Designing a nanobody against fish thioredoxin

The target is thioredoxin from teleost fish: MVLEIEDKAAFDNALKNAGDKLVVVDFTATWCGPCQTIGPYFKLLSEKPENKNVVFLKVDVDDAQDVAALCGISCMPTFHFYKNGKKVDEFSGSNQSKLEEKINSHK

The starting nanobody, numbered sequentially rather than by an antibody scheme: EVQLVESGGGLVQTGGSLRLSCTASGSMSDLNAPGWYRQVPGTQYELVAGIKSKGRIKYEDSVKGRFTISRDNAKNTLYLQMNSLKPEDTGMYYCAGFNKSSNYMSWGQGTQVTVSS

This is the structural model for those sequences.
Amino acid sequence: MVLEIEDKAAFDNALKNAGDKLVVVDFTATWCGPCQTIGPYFKLLSEKPENKNVVFLKVDVDDAQDVAALCGISCMPTFHFYKNGKKVDEFSGSNQSKLEEKINSHK
Amino acid sequence: EVQLVESGGGLVQTGGSLRLSCTASGSMSDLNAPGWYRQVPGTQYELVAGIKSKGRIKYEDSVKGRFTISRDNAKNTLYLQMNSLKPEDTGMYYCAGFNKSSNYMSWGQGTQVTVSS
């Protein structure tokens, strides 16, 4: 299940509530073509049994401008990976295999 | 490529007002969800005021009621009216938005606002 994040408070709470689970954040926008291409795959990954202990977040940069600014997002799509409230990895671009690879390596 | 140029910064006393302007070299409509940002000393940009893609406006809590963002499409310009200024508002202010064609954030070079006690 993908949780939509609307502001800084919700983002901070999601990181806190994840405990020691991997948190993967999809920074996206509705007008961003590559974002719309990889978005369904991100949702697919969130519904896999092997990822039941991974937290999947979606941040629309147009709705959650404060979160995008806090995270320093300069292009889309961008994926951030957090553990214990700290960013441990990131990449930009709509690369499905890289997304799955990084989830598997950090979970 | 959209180029953004901010103006209207300066030195002002506590309680004073400034109006910042941001002019785009293309159409302002090429930027989605345009906004004003200020740099927190040392690390990060903070959203001050933004116009969301559906036209809704968001303000940072500390400026709510004092600052007003607006857009004049005929003049290709984004504005920030800053009233009741406080020393805490001092900083470099940037106009920015995501470029719809590139998926990259376009930033201006900034305008300094200094609020003296």
């Amino acid at each position: 299940m993908v949780l939509e994040i609307e502001d800084k408070a919700a983002f901070d709470n999601a990181l806190k509530n994840a405990g020691d689970k991997l948190v993967v954040v999809d920074f996206t926008a509705t007008w961003c073509g590559p974002c719309q291409t990889i978005g369904p795959y991100f949702k697919l990954l969130s519904e896999k049994p092997e990822n039941k202990n991974v937290v999947f977040l979606k941040v629309d940069v147009d709705d959650a401008q404060d979160v995008a600014a806090l995270c320093g997002i300069s292009c889309m799509p961008t994926f951030h990976f957090y553990k214990n409230g700290k960013k441990v990895d990131e990449f930009s671009g709509s690369n499905q295999s890289k997304l799955e690879e990084k989830i598997n390596s950090h979970k | 490529e959209v180029q953004l140029v901010e103006s209207g910064g300066g030195l002002v006393q506590t309680g004073g007002s400034l109006r910042l302007s941001c002019t785009a070299s293309g159409s302002m409509s090429d930027l989605n969800a345009p906004g004003w940002y200020r740099q927190v000393p040392g690390t990060q940009y903070e959203l001050v005021a933004g116009i969301k893609s559906k036209g809704r406006i968001k303000y940072e809590d500390s400026v709510k009621g004092r600052f007003t963002i607006s857009r004049d499409n005929a003049k290709n310009t984004l504005y920030l009216q800053m009233n009741s200024l406080k020393p805490e508002d001092t900083g470099m202010y940037y106009c920015a938005g995501f470029n719809k064609s590139s998926n990259y954030m376009s930033w201006g070079q900034g305008t300094q606002v200094t609020v003296s006690s």

All structures and outcomes here are computed predictions, and none has been confirmed by experiment.

What do Ile51Asp and Ser53Val do to the starting nanobody, our initial working design? In the binder's CDR2 loop, Ile51 grazes the target's Gln65 and Ser53 rests against its Asp62.

Result: The pair is predicted to be tolerated, with little change, and is not kept. Asp51 finds no steady partner, Val53 packs against the target's Asp63 and Gln65, and binder Lys52 stops packing on Asp63. These small shifts may cancel out.

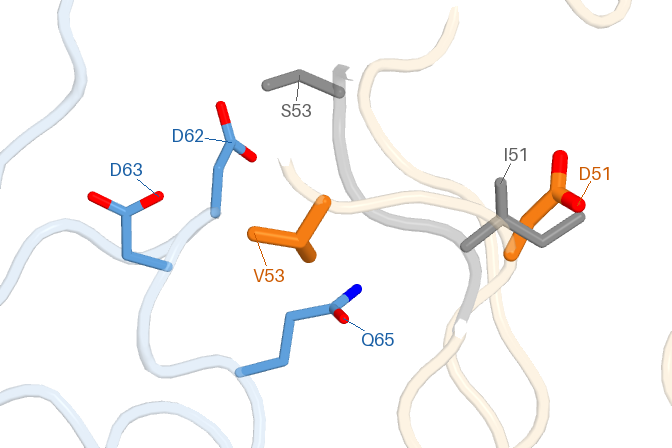
Ser53Val and Ile51Asp near target Asp62, Asp63 and Gln65, with the old binder laid onto the new pose, old side chains gray, new ones orange and target residues blue. Throughout, dashed lines are the polar contacts of just the one model drawn; the text counts only contacts that most of the models share.

How do Asn32Phe and Phe98Leu fare? Asn32, in CDR1, lies against the target's Trp31 and hydrogen-bonds to its Asp62. Phe98, in CDR3, touches the target's Trp31, Val61, Ile73 and Met76.

Result: The design is predicted to be severely damaging, and no reliable pose emerges. Leucine may be too small to span that hydrophobic patch, though either substitution could be responsible.

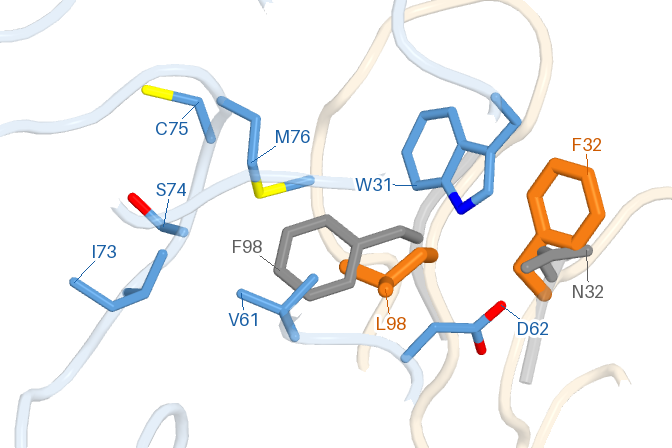
Phe98Leu and Asn32Phe, with target Trp31, Val61, Asp62, Ile73 and Met76.

What about Phe98Met with Tyr104Phe? The first replaces the same ring on the hydrophobic patch, and the second removes the hydroxyl from a CDR3 residue lying against the target's Cys75.

Result: Together they are predicted to be damaging, and the binder cannot be placed with confidence. Flexible methionine may be a poor substitute for a flat, rigid ring.

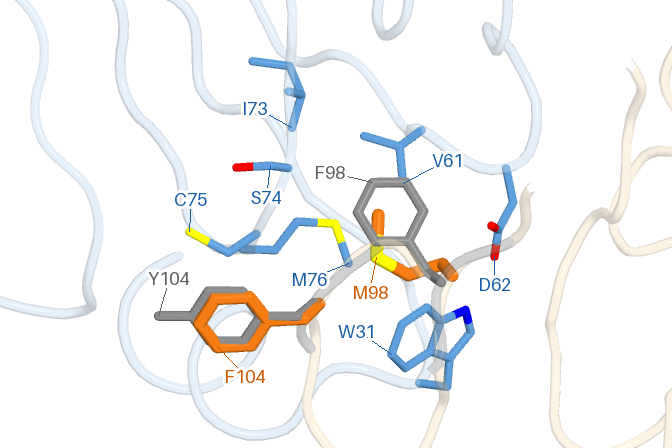
Phe98Met and Tyr104Phe, with target Trp31, Val61, Ile73, Cys75 and Met76.

What happens with Ala33Asn and Lys58Asn? Ala33, in CDR1, sits against the target's Asp62 and hydrogen-bonds through its backbone to Gln65. Lys58, in CDR2, forms a salt bridge with the target's Asp66.

Result: The predicted effect is damaging. Asn33 keeps the packing and hydrogen-bonds to Asp62 but loses the bond to Gln65, while Asn58 only brushes Gln65. The larger residue at 33 may displace the backbone, and the lost salt bridge could also contribute.

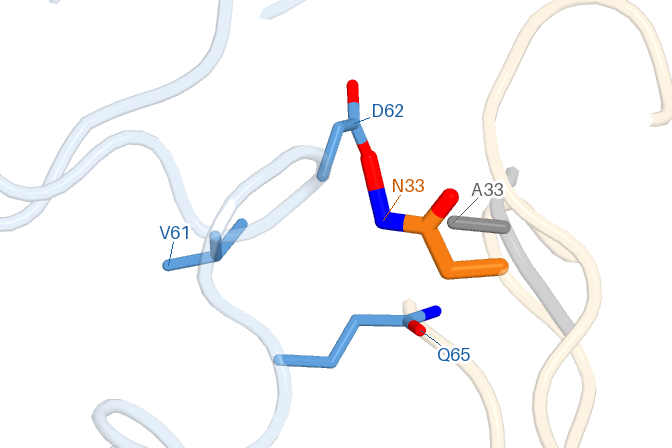
Ala33Asn beside target Val61, Asp62 and Gln65.

How does the binder respond to Ala33Gly and Asn103Ser? Ala33 contacts the target's Asp62 and Gln65. Asn103, in CDR3, touches the target's Cys32 and shares a backbone hydrogen bond with its Met76.

Result: This pair is predicted to be damaging and yields no dependable pose. Both side chains shrink, which may remove packing, and glycine may loosen CDR1.

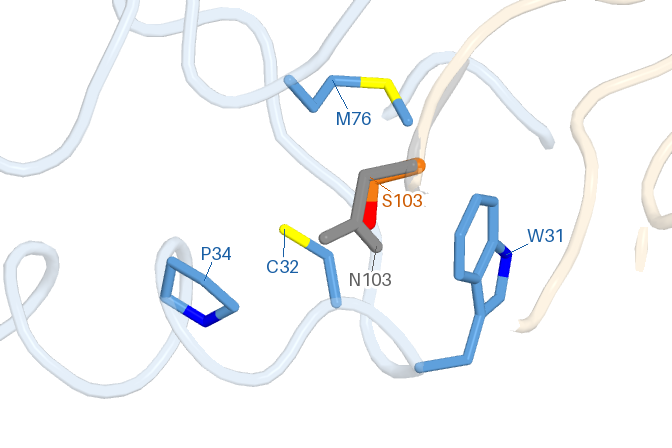
Asn103Ser with target Trp31, Cys32, Pro34 and Met76.

What if the substitutions are Asn32Leu and Asn103Asp? The first asparagine contacts the target's Trp31 and Asp62, and the second its Cys32 and Met76.

Result: The combination is predicted to be damaging. Leu32 stays on Trp31 without the bond to Asp62, although binder Ser53 gains hydrogen bonds to that aspartate. Asp103 keeps the backbone bond but no longer packs on Cys32, perhaps because a carboxylate prefers water to this nonpolar surface.

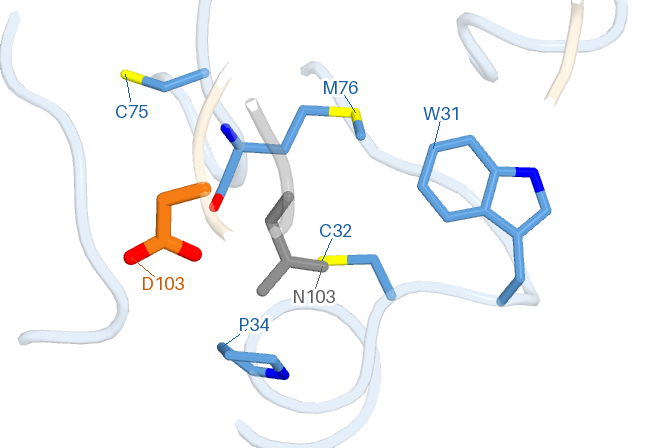
Asn103Asp with target Trp31, Cys32, Pro34, Cys75 and Met76.

How do Ile51Val and Phe98Ile compare with the working design? Ile51 has only a glancing contact with the target's Gln65, while Phe98 covers the hydrophobic patch.

Result: They are predicted to be damaging, leaving the pose uncertain. Isoleucine is nonpolar but lacks the ring's breadth, which suggests that shape matters at 98.

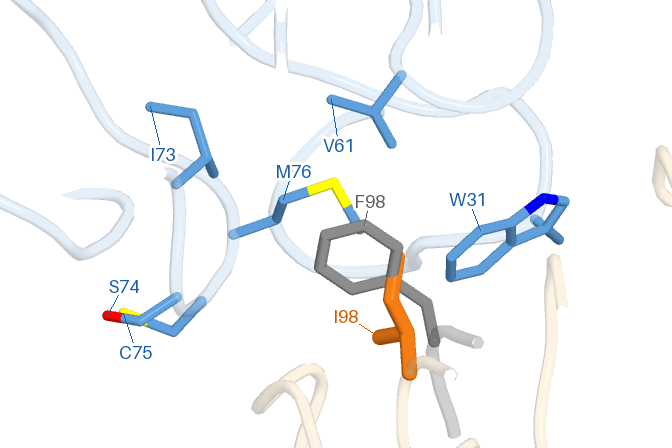
Phe98Ile with target Trp31, Val61, Ile73 and Met76.

What comes of Gly50Tyr and Phe98Pro? Gly50, in CDR2, lies just within reach of the target's Gln65, and Phe98 again gives up its place on the patch.

Result: Here the prediction is severely damaging, with no trustworthy pose. Proline removes the aromatic surface and constrains the backbone, while tyrosine may not fit where there was no side chain.

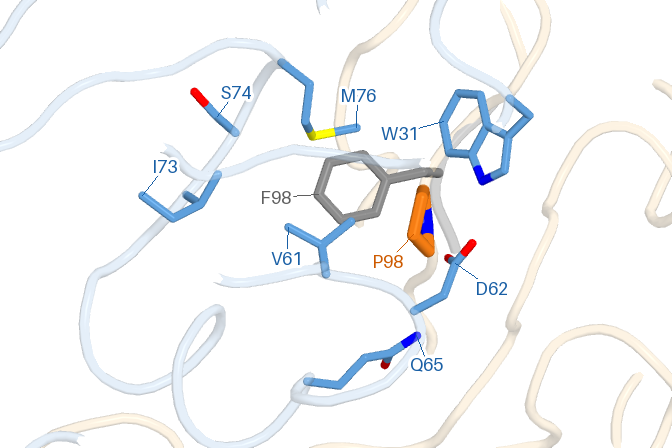
Phe98Pro with target Trp31, Val61, Ile73 and Met76.

What do Gly50Arg and Asn99Asp bring? Both old residues make marginal contacts, Gly50 with the target's Gln65 and Asn99, in CDR3, with its Trp31.

Result: The design is predicted to be severely damaging and finds no convincing pose. Both bulky replacements at 50 accompany large losses, so space there may be tight, although neither is tested alone.

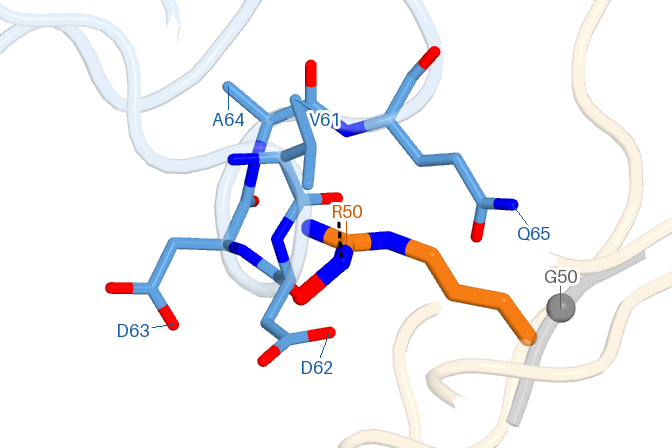
Gly50Arg near target Asp62, Asp63 and Gln65.

How about Asn32Lys with Lys58Thr? Asn32 contacts the target's Trp31 and Asp62, and Lys58 holds the salt bridge to its Asp66.

Result: The pair is predicted to be advantageous and enters the working design. Lys32 packs on Trp31 without bonding to Asp62, and Thr58 merely skims Gln65. Binder Lys52 loses its packing on Asp63, but Ala33 now packs on Gln65, and new backbone hydrogen bonds run from Ala33 to Asp62 and Ile51 to Gln65. The loops seem to settle more closely, which may outweigh the salt bridge.

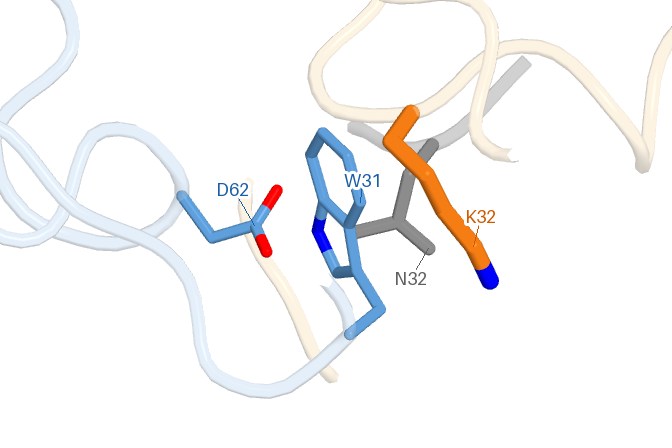
Asn32Lys with target Trp31 and Asp62.

What is the effect of Lys32His and Met105Leu? Lys32 lies on the target's Trp31. Met105, in CDR3, packs against the target's Ser74 and pairs with it backbone to backbone.

Result: These are predicted to be damaging. His32 adds a hydrogen bond to Trp31, Leu105 preserves both Ser74 contacts, and binder Lys52 engages Asp63. However, binder Ser53 loses a bond to Asp63, Phe98 leaves Ile73 and Lys100 leaves Trp31, so the cost may lie in a shifted fit.

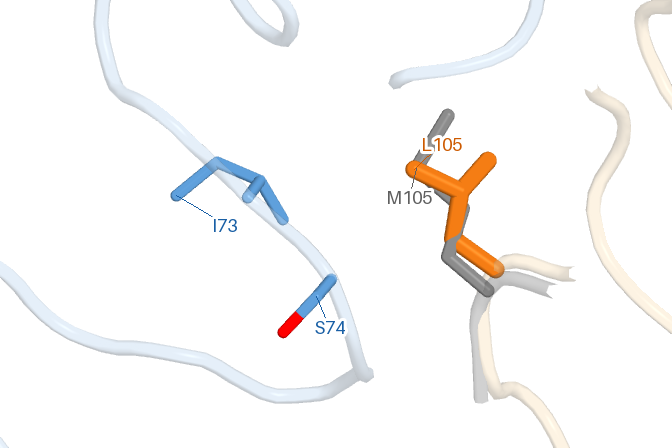
Met105Leu with target Ile73 and Ser74.

Where do Lys32Tyr and Asn103Gly lead? They replace a contact with the target's Trp31 and the residue that holds its Cys32 and Met76.

Result: A severely damaging effect is predicted. Tyr32 still packs on Trp31, but Gly103 loses both its packing and its backbone bond. Binder Lys52 gains contacts and Ser53 trades partners, while the Ala33 bond to Asp62 and the Ile51 bond to Gln65 disappear. Glycine may leave CDR3 too mobile to anchor the binder.

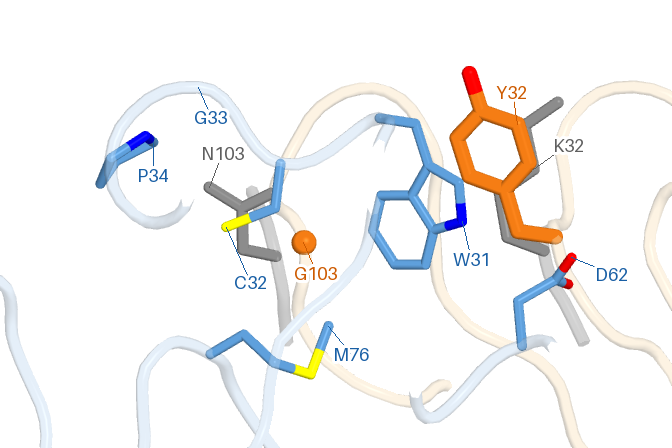
Asn103Gly and Lys32Tyr, with target Trp31, Cys32, Pro34, Asp62 and Met76.

What follows from Ile51Ser and Met105Thr? Both old residues use their backbones, Ile51 bonding to the target's Gln65 and Met105 to its Ser74, which it also packs against.

Result: The substitutions are predicted to be damaging, despite new contacts from binder Lys52 to Asp62 and Asp63. Thr105 keeps its hold on Ser74, but Ser51 loses the Gln65 bond. In this working design, isoleucine may help position the backbone.

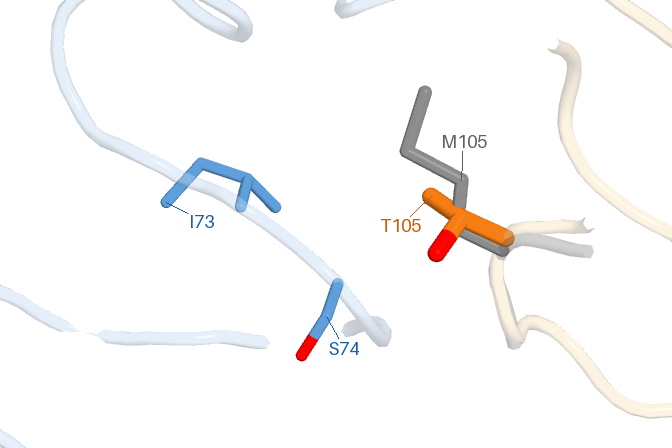
Met105Thr with target Ile73 and Ser74.

How do Asn99Asp and Asn103Leu perform? Asn99 hardly reaches the target's Trp31, while Asn103 contacts its Cys32 and Met76.

Result: This design is predicted to be advantageous, and both substitutions carry forward. Asp99 makes no lasting contact, but Leu103 retains the backbone bond and spreads across the target's Trp31, Cys32 and Pro34. The binder's own Pro34 gains a backbone bond to Gln65, and Lys52 engages Asp63. Leucine's match to a nonpolar surface is the likeliest explanation, though it is not isolated. The result also points to Arg50 as the earlier problem.

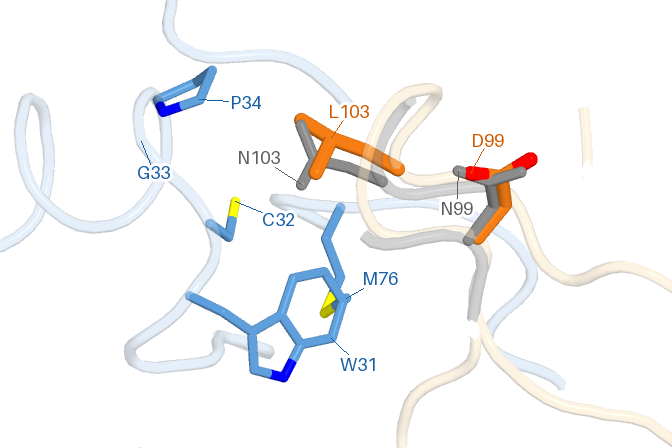
Asn103Leu and Asn99Asp, with target Trp31, Cys32, Pro34 and Met76.

What do Ser53Tyr and Leu103Arg change? Ser53 now pairs with the backbone of the target's Asp62 and hydrogen-bonds to Asp63. Leu103 covers the target's Trp31, Cys32 and Pro34 and bonds to Met76.

Result: They are predicted to be severely damaging. Arg103 keeps leucine's contacts and adds a bond to the Met76 backbone, whereas Tyr53 loses both hydrogen bonds and only packs on Asp62. That loss may explain the decline, as might placing a charge against a nonpolar surface.

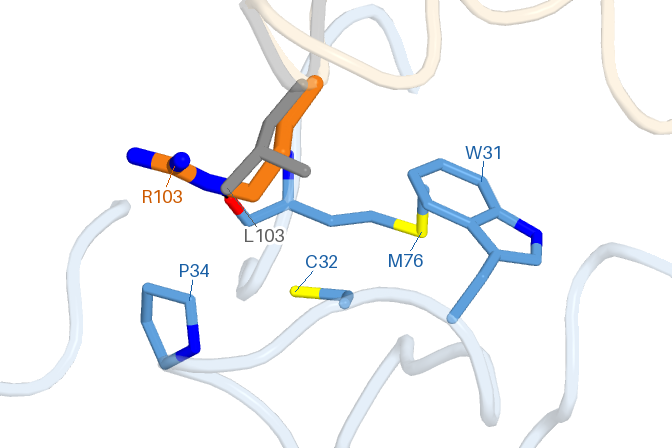
Leu103Arg with target Trp31, Cys32, Pro34 and Met76.

How does Thr58Asn combine with Tyr104Arg? Thr58 by now has no stable target contact, and Tyr104 rests on the target's Cys75.

Result: The pair is predicted to be tolerated, with no clear gain, so the working design stands. Asn58 brushes Gln65 and Asp66, and Arg104 grazes Ser74 and Cys75. Binder Ala33, Pro34 and Lys52 each lose a contact at no evident cost. The ring at 104 appears dispensable.

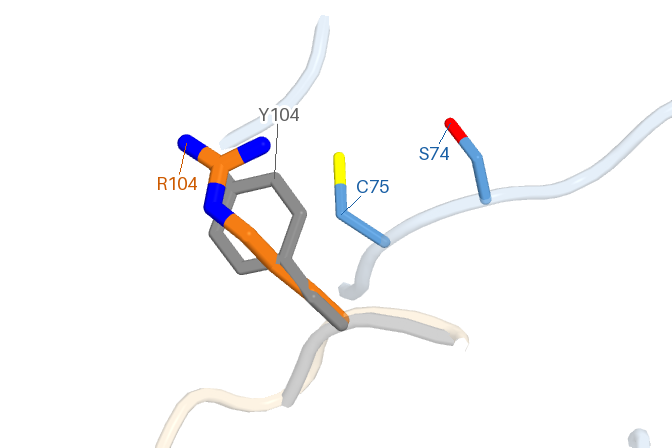
Tyr104Arg with target Ser74 and Cys75.

What happens when Ile57Leu accompanies Tyr104Arg? Ile57, in CDR2, has no consistent target contact, while Tyr104 lies against the target's Cys75.

Result: The combination is predicted to be advantageous and becomes the working design. Leu57 remains out of steady contact, and Arg104 packs on Cys75 as tyrosine did. The contacts do not explain the gain.

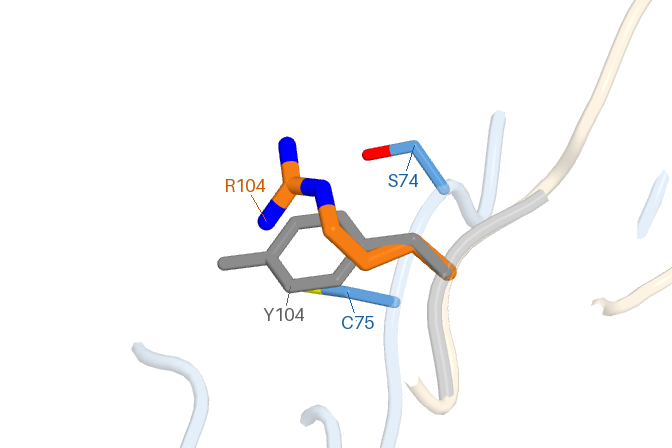
Tyr104Arg beside target Ser74 and Cys75.

The best design carries Asn32Lys, Ile57Leu, Lys58Thr, Asn99Asp, Asn103Leu and Tyr104Arg. It is predicted to be far better than the start, with moderate confidence in its interface. Its sequence is: EVQLVESGGGLVQTGGSLRLSCTASGSMSDLKAPGWYRQVPGTQYELVAGIKSKGRLTYEDSVKGRFTISRDNAKNTLYLQMNSLKPEDTGMYYCAGFDKSSLRMSWGQGTQVTVSS

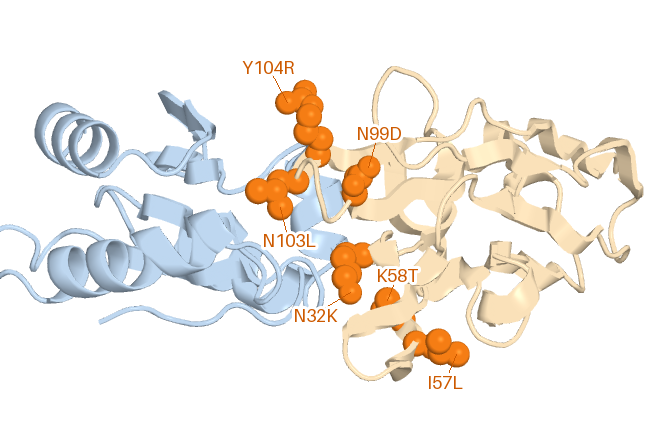
The final complex, with the target pale blue, the binder pale orange and side chains that differ from the start as orange spheres.

The predictions favor a binder that covers thioredoxin's nonpolar surface with CDR3: phenylalanine at 98 on the target's Trp31, Val61, Ile73 and Met76, and leucine at 103 on its Trp31, Cys32 and Pro34. The backbones of binder residues 103 and 105 pair with the target's Met76 and Ser74, with methionine preferred at 105. Arginine or tyrosine at 104 can lie against Cys75, and lysine at 32 against Trp31.

Along the target's Asp62, Asp63 and Gln65, the predictions favor hydrogen bonds, largely from the backbone, made by binder Ala33, Pro34, Ile51, Lys52 and Ser53. Framework residues Tyr37 and Leu47 add packing on the target's Ala69 and Gln65, and a salt bridge to Asp66 appears unnecessary. Because substitutions come in pairs, individual blame remains an inference, but the predictions argue against losing the ring at 98, adding bulk at 50 or 53, replacing alanine at 33, and putting tiny or charged residues at 103.